# Fitting a nanobody to a mixed surface on M protein

How can one binder suit a surface where nonpolar side chains lie among acids and bases, spread over helices, strands and loops? It has to cover the greasy patches while leaving polar groups with partners or water. The target here is M protein from Helicobacter pylori, possibly a single domain of it, and the binder is a nanobody. All structures are models, and every outcome is a prediction drawn from them rather than a measurement.

Target sequence: MLENDKQVLNNEKIELSNDITKLTAEKDDLLKTKENLTKEKENLNTDLSNAKNEASQTSQKLKDLQQKHAPYDKLEKLYAVFLEVKECLIFGFVKDTHNAMDLIGYVLSDSKYYVEEFYRKTQQELMNKNSDKGEKLVALFDLLFECIKDKKFKRLETLSSYNSACITLYPEQSSTGNIQRVVLRGYSYNDKIMPSIVDMGG

Starting nanobody: QVQLQESGGGLVQAGGSLRLSCAASGSIDDDALMGWYRQAPGKQRELVAVIWEGKTNYADSVKGRFTISRDNAKNTVYLQMDSLRPEDTAVYYCNANPLTTKGEEYWGQGTQVTVSS

Numbering runs sequentially along each chain, not by an antibody scheme. All mutations are in the binder, and each mutant is compared with the parent, the best design so far.

## P98L and G103L

Q: In CDR3, the backbones of P98 and G103 hydrogen-bond to target K192 and S164, respectively. What happens when both become leucine?

A: The mutant ranks higher and becomes the parent. L98 keeps the bond to K192, L103 trades its hydrogen bond for contact with target A165, and binder N97 now rests against S164. Added packing may help, though neither mutation can be credited alone.

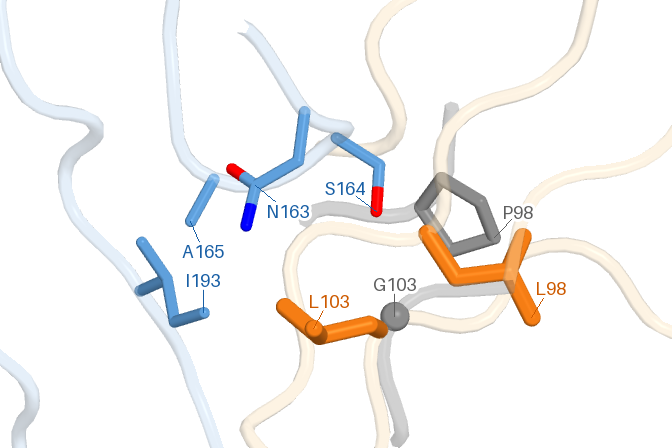
G103L and P98L near target N163, S164, A165 and I193, with old side chains gray, new ones orange and target residues blue. Only one of the repeated predictions is pictured each time, with dashes for its possible hydrogen bonds; some don't hold up in repeat predictions, and the text doesn't count them.

## D31Q

Q: D31 in CDR1 forms a salt bridge with target K192. How does neutral glutamine compare?

A: It is predicted to bind more weakly, so D31 stays. Q31 still touches K192, but the salt bridge is gone, as is the packing of N97 against S164. The lysine probably favors a charged partner.

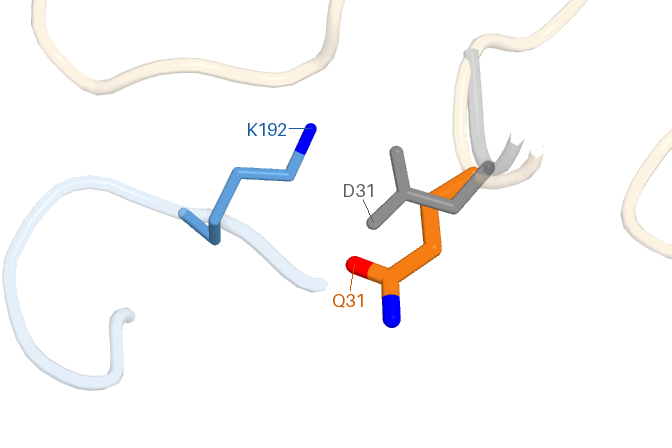
D31Q beside target K192.

## D31E, L98I and L99I

Q: D31 and the L98 backbone engage target K192, while CDR3's L99 lies against target I193 and P195 and shares a backbone hydrogen bond with I193. What do three conservative swaps do?

A: The modelled interface deteriorates sharply, leaving no reliable pose, and the parent stands. Charge and hydrophobicity are preserved, so shape may matter, but no single mutation can be blamed.

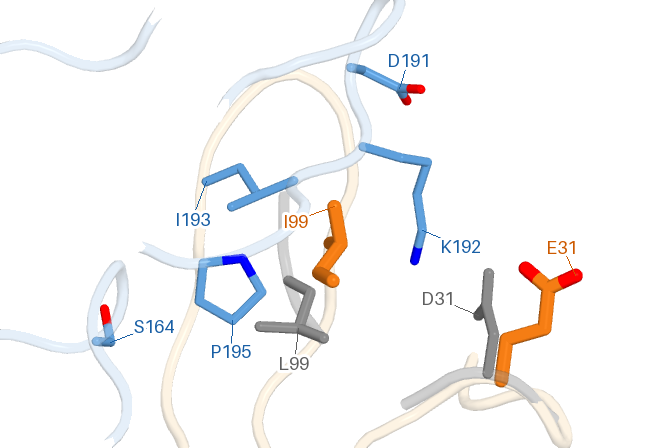
L99I and D31E overlaid on the parent's pose, with target S164, D191, K192, I193 and P195.

## L99M, T101R and E105H

Q: In CDR3, L99 contacts target I193 and P195, T101 touches target D191 and pairs with its backbone, and E105 meets target S164. How does changing all three fare?

A: The mutant ranks far lower and is discarded. Arginine could in principle pair with D191, but the binder's position is too uncertain to identify any contacts or a cause.

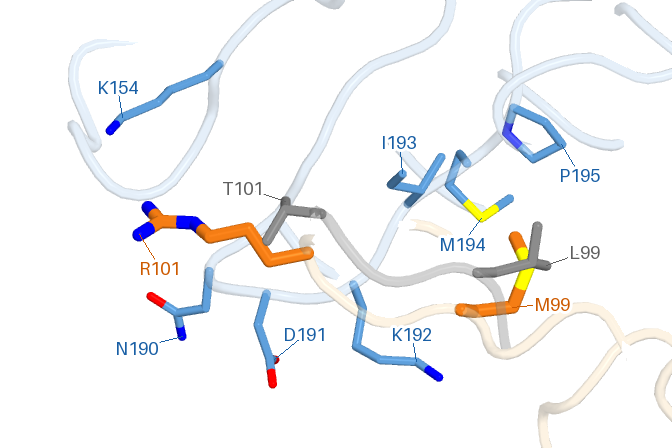
L99M and T101R on the parent's pose, with target residues including D191, I193 and P195.

## L103R

Q: L103 sits against target A165. What follows if it becomes arginine?

A: Predicted binding is much weaker, with no trustworthy pose, so leucine remains. An alanine side chain offers nothing to offset a positive charge, which may explain the loss.

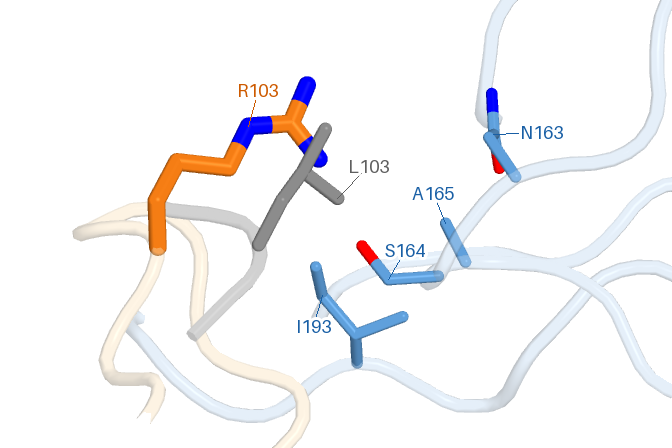
L103R near target N163, S164, A165 and I193.

## D29F, L99V and L103V

Q: In the parent, CDR1's D29 also forms a salt bridge with target K192. L99 covers target I193 and P195, and L103 covers A165. What is the effect of an aromatic ring and two valines?

A: The ranking drops steeply, the pose is unresolved and the parent is retained. Either the lost charge or the shorter side chains could contribute.

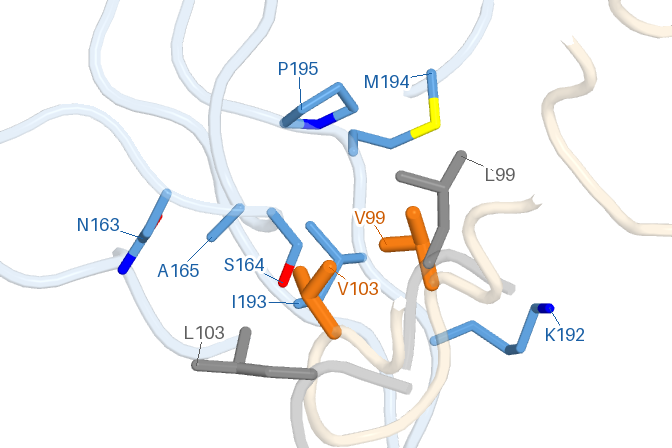
L99V and L103V superposed on the parent's pose, with target residues including A165, I193 and P195.

## W52R and Y58W

Q: In CDR2, W52 nestles against target Y119, M194 and P195, while Y58 only grazes target P171. How does this pair of mutations rank?

A: It ranks far lower, lacks a dependable pose and is dropped. Putting a charge on a largely nonpolar patch is a plausible cause, though Y58W may share the blame.

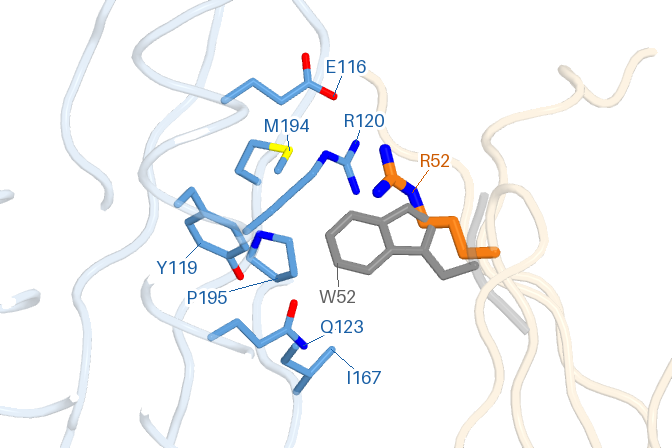
W52R laid onto the parent's pose, with target residues including Y119, M194 and P195.

## L98Y

Q: L98 bonds to target K192 through its backbone. What does tyrosine do here?

A: The modelled interface deteriorates badly, so L98 is kept. No clear pose emerges, and the contacts do not explain why. Since proline and leucine both fit, the ring may be too bulky for the loop's own packing.

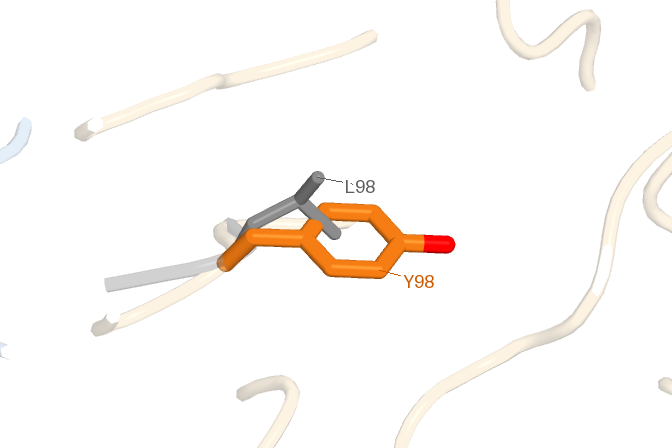
L98Y on the parent's pose, with no target residue close enough to be drawn.

## T100P and L103I

Q: CDR3's T100 brushes target D191, K192 and I193, and L103 contacts A165. How do proline and isoleucine fare?

A: The mutant is predicted to bind much more weakly and is set aside, its placement uncertain. Proline could distort the loop, or isoleucine's branching could spoil the fit.

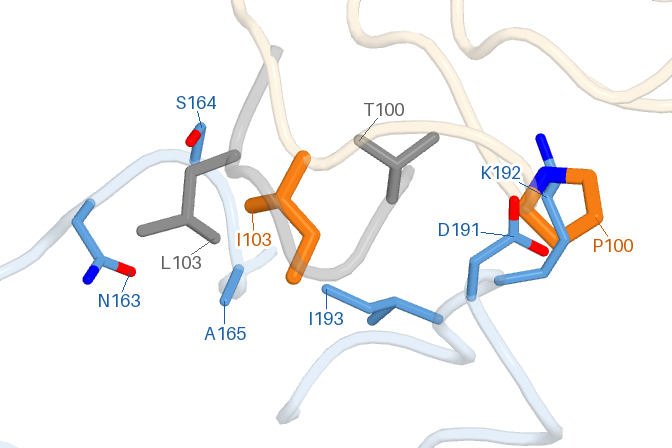
L103I and T100P overlaid on the parent's pose, with target N163 to A165 and D191 to I193.

## L99P

Q: L99 meets target I193 through both backbone and side chain, and also touches P195. What happens with proline?

A: The mutant falls far below the parent, without a credible pose, and L99 stays. Proline lacks a backbone NH and leucine's reach, so it may disrupt both the hydrogen bonding and the packing.

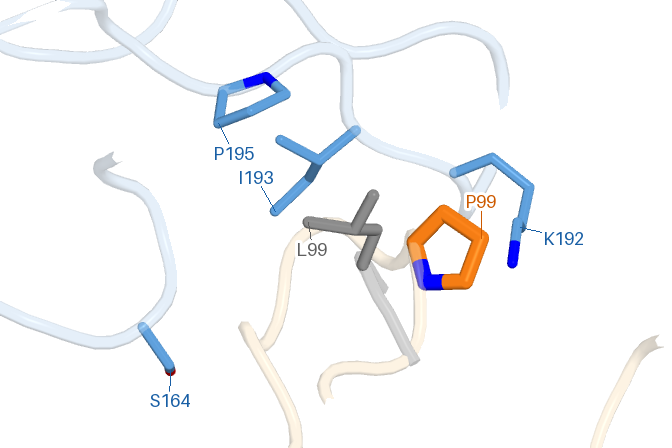
L99P on the parent's pose, with target S164, K192, I193 and P195.

## L33I, A59H and T101I

Q: L33 in CDR1 lightly touches target I167, A59 in CDR2 skims target P171, and T101 touches and backbone-bonds to target D191. What do these three mutations bring?

A: The modelled interface improves, and all three carry forward. H59 now lies against target E172, I101 preserves the D191 contacts and I33 remains marginal, while N97 loses its packing against S164. The histidine contact may help, but its share is not isolated.

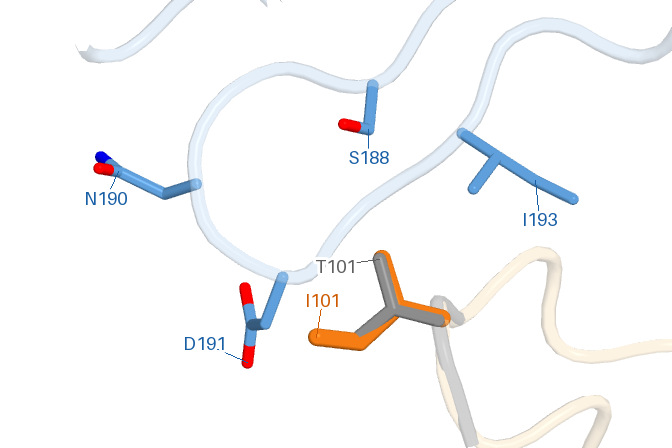
T101I near target S188, N190, D191 and I193.

## L98D and L103W

Q: The L98 backbone bonds to target K192, and L103 now touches both S164 and A165 on the target. How do an acid and a large ring compare?

A: Predicted binding weakens greatly, no firm pose appears and the parent holds. Aspartate may unsettle the loop, or tryptophan may crowd the target.

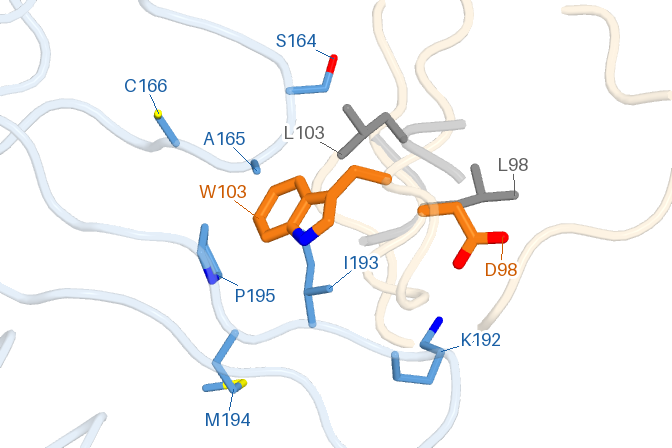
L103W and L98D superposed on the parent's pose, with target residues including S164, A165 and K192.

## N97D

Q: N97 in CDR3 hydrogen-bonds to the backbone of target S164. What does the similarly shaped aspartate do?

A: It ranks far lower and cannot be placed reliably, so N97 remains. Asparagine's amide can donate a hydrogen bond to a backbone carbonyl and a carboxylate cannot, which is a likely explanation.

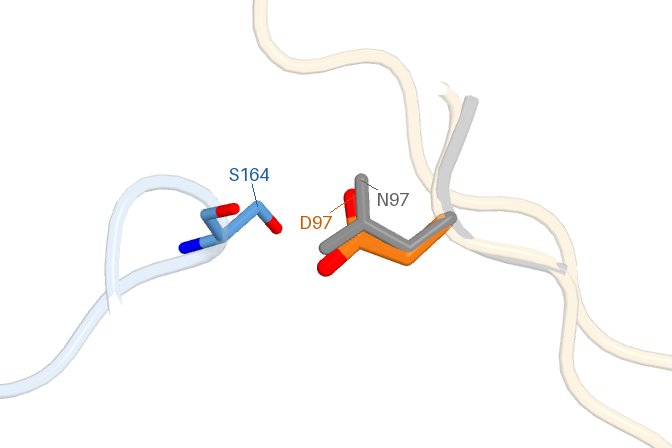
N97D on the parent's pose, beside target S164.

## Y58W and L99K

Q: Y58 is in faint contact with target P171, while L99 bonds to I193 and lies against it and P195. What results from tryptophan and lysine?

A: The modelled interface deteriorates severely, the pose is in doubt and neither mutation is kept. Lysine seems ill suited to those nonpolar partners, but Y58W, again untested alone, could also be responsible.

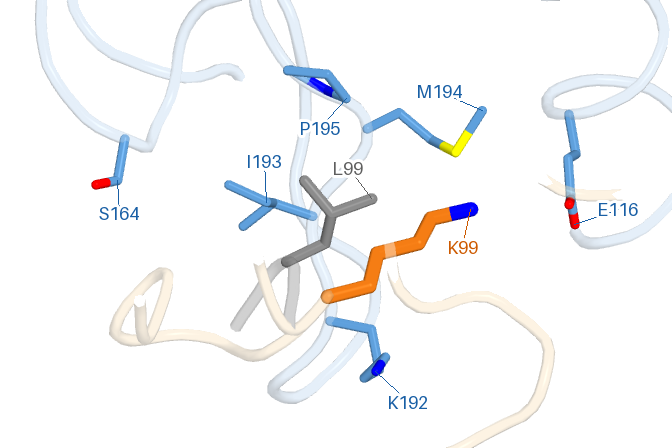
L99K laid onto the parent's pose, with target residues including I193, M194 and P195.

## E53S

Q: E53 in CDR2 forms a salt bridge with target R120 and lies close to target E116. How does serine compare?

A: This mutant is predicted to bind more tightly and becomes the parent. S53 hydrogen-bonds to R120 without placing a negative charge beside E116. Relief from that repulsion apparently outweighs the lost salt bridge.

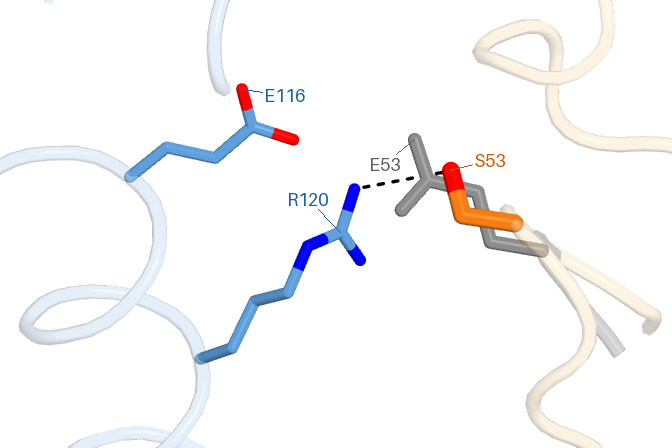
E53S with target E116 and R120.

## W52F

Q: W52 spans target Y119, M194 and P195. What happens with a smaller aromatic ring?

A: The mutant ranks far lower, with no convincing pose, and tryptophan stays. Phenylalanine probably covers the patch less fully.

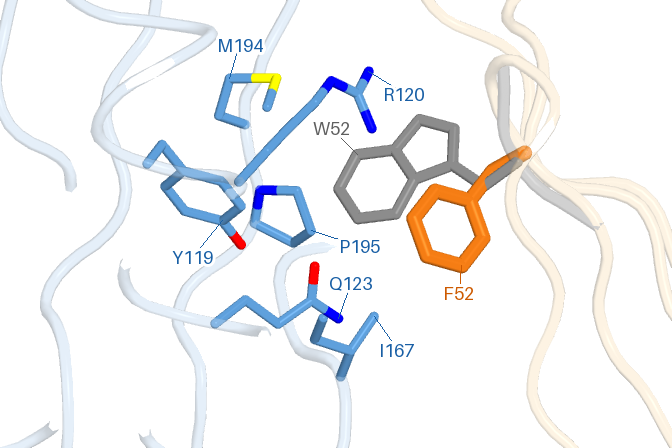
W52F overlaid on the parent's pose, with target residues including Y119, M194 and P195.

## M34L, W52F and T56I

Q: M34 in CDR1 and T56 in CDR2 make no consistent target contact, while W52 rests on target Y119, M194 and P195. How does this combination fare?

A: It ranks lower, though less drastically than W52F alone, and is not adopted. F52 touches the same residues plus target I167, while L34 and I56 still lack stable contacts. The contacts do not explain why these companions soften the loss.

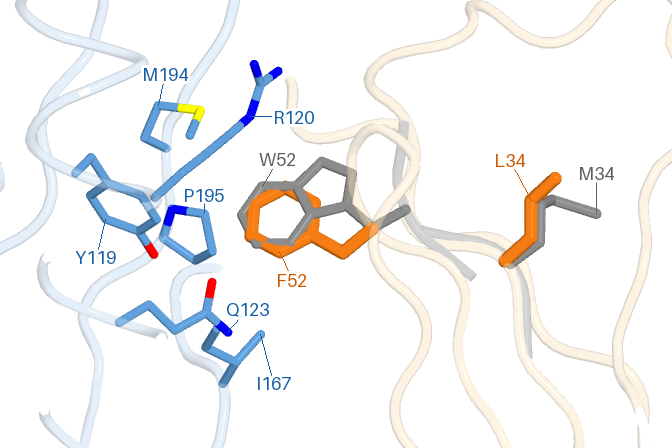
W52F and M34L, with target residues including Y119, I167, M194 and P195.

## A32P, M34L and W52F

Q: CDR1's A32 and M34 have no lasting target contact, and W52 covers target Y119, M194 and P195. What comes of changing them together?

A: Much weaker binding is predicted, the pose is unsettled and the parent is unchanged. The result resembles W52F alone, so the effect of the CDR1 mutations is unclear.

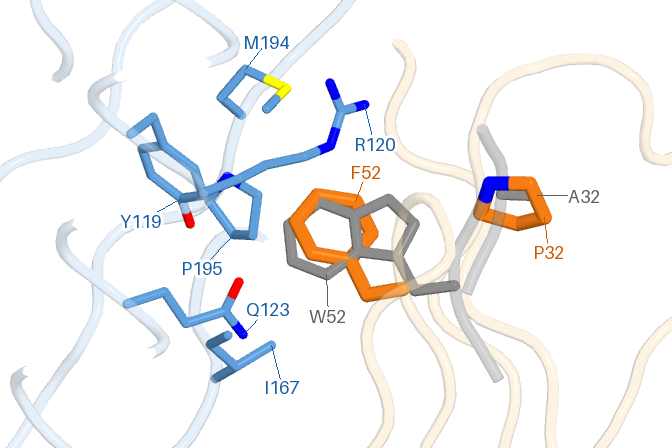
W52F and A32P, with target residues including Y119, I167, M194 and P195.

## What this target wants from a binder

The best design carries L33I, E53S, A59H, P98L, T101I and G103L. It ranks far higher than the start, and its interface is predicted with confidence.

Final nanobody: QVQLQESGGGLVQAGGSLRLSCAASGSIDDDAIMGWYRQAPGKQRELVAVIWSGKTNYHDSVKGRFTISRDNAKNTVYLQMDSLRPEDTAVYYCNANLLTIKLEEYWGQGTQVTVSS

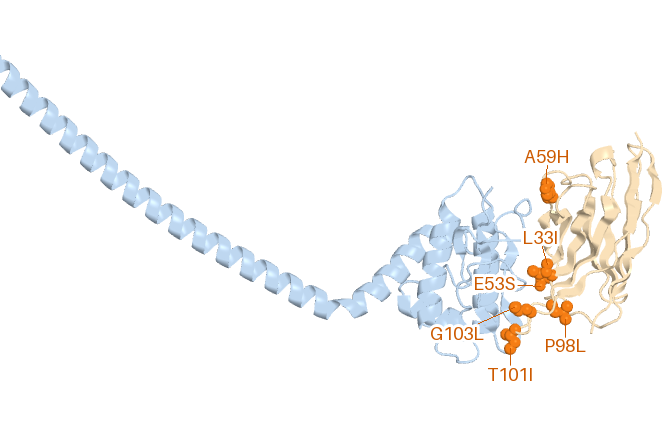
The final complex, with the target pale blue, the binder pale orange and side chains that differ from the start as orange spheres.

The predictions favor a CDR3 whose backbone at 98, 99 and 101 hydrogen-bonds to target K192, I193 and D191. Leucine is the favored side chain at 98, at 99 against target I193 and P195, and at 103 against target S164 and A165. Binder position 97 prefers an amide for the S164 backbone, and E105 also bonds to that serine.

Elsewhere, the models favor tryptophan at 52 over target Y119, M194 and P195, and a small neutral hydrogen-bonding residue at 53 for target R120. Binder D29 and D31 supply acids for target K192. Binder L47, N57 and H59 cover target P171 and E172, although H59, like I33 and I101, is supported only as part of a group.

The predictions argue against neutralizing position 31, or placing an acid at 53 or 97, a smaller ring at 52, tyrosine at 98, proline at 99 or arginine at 103.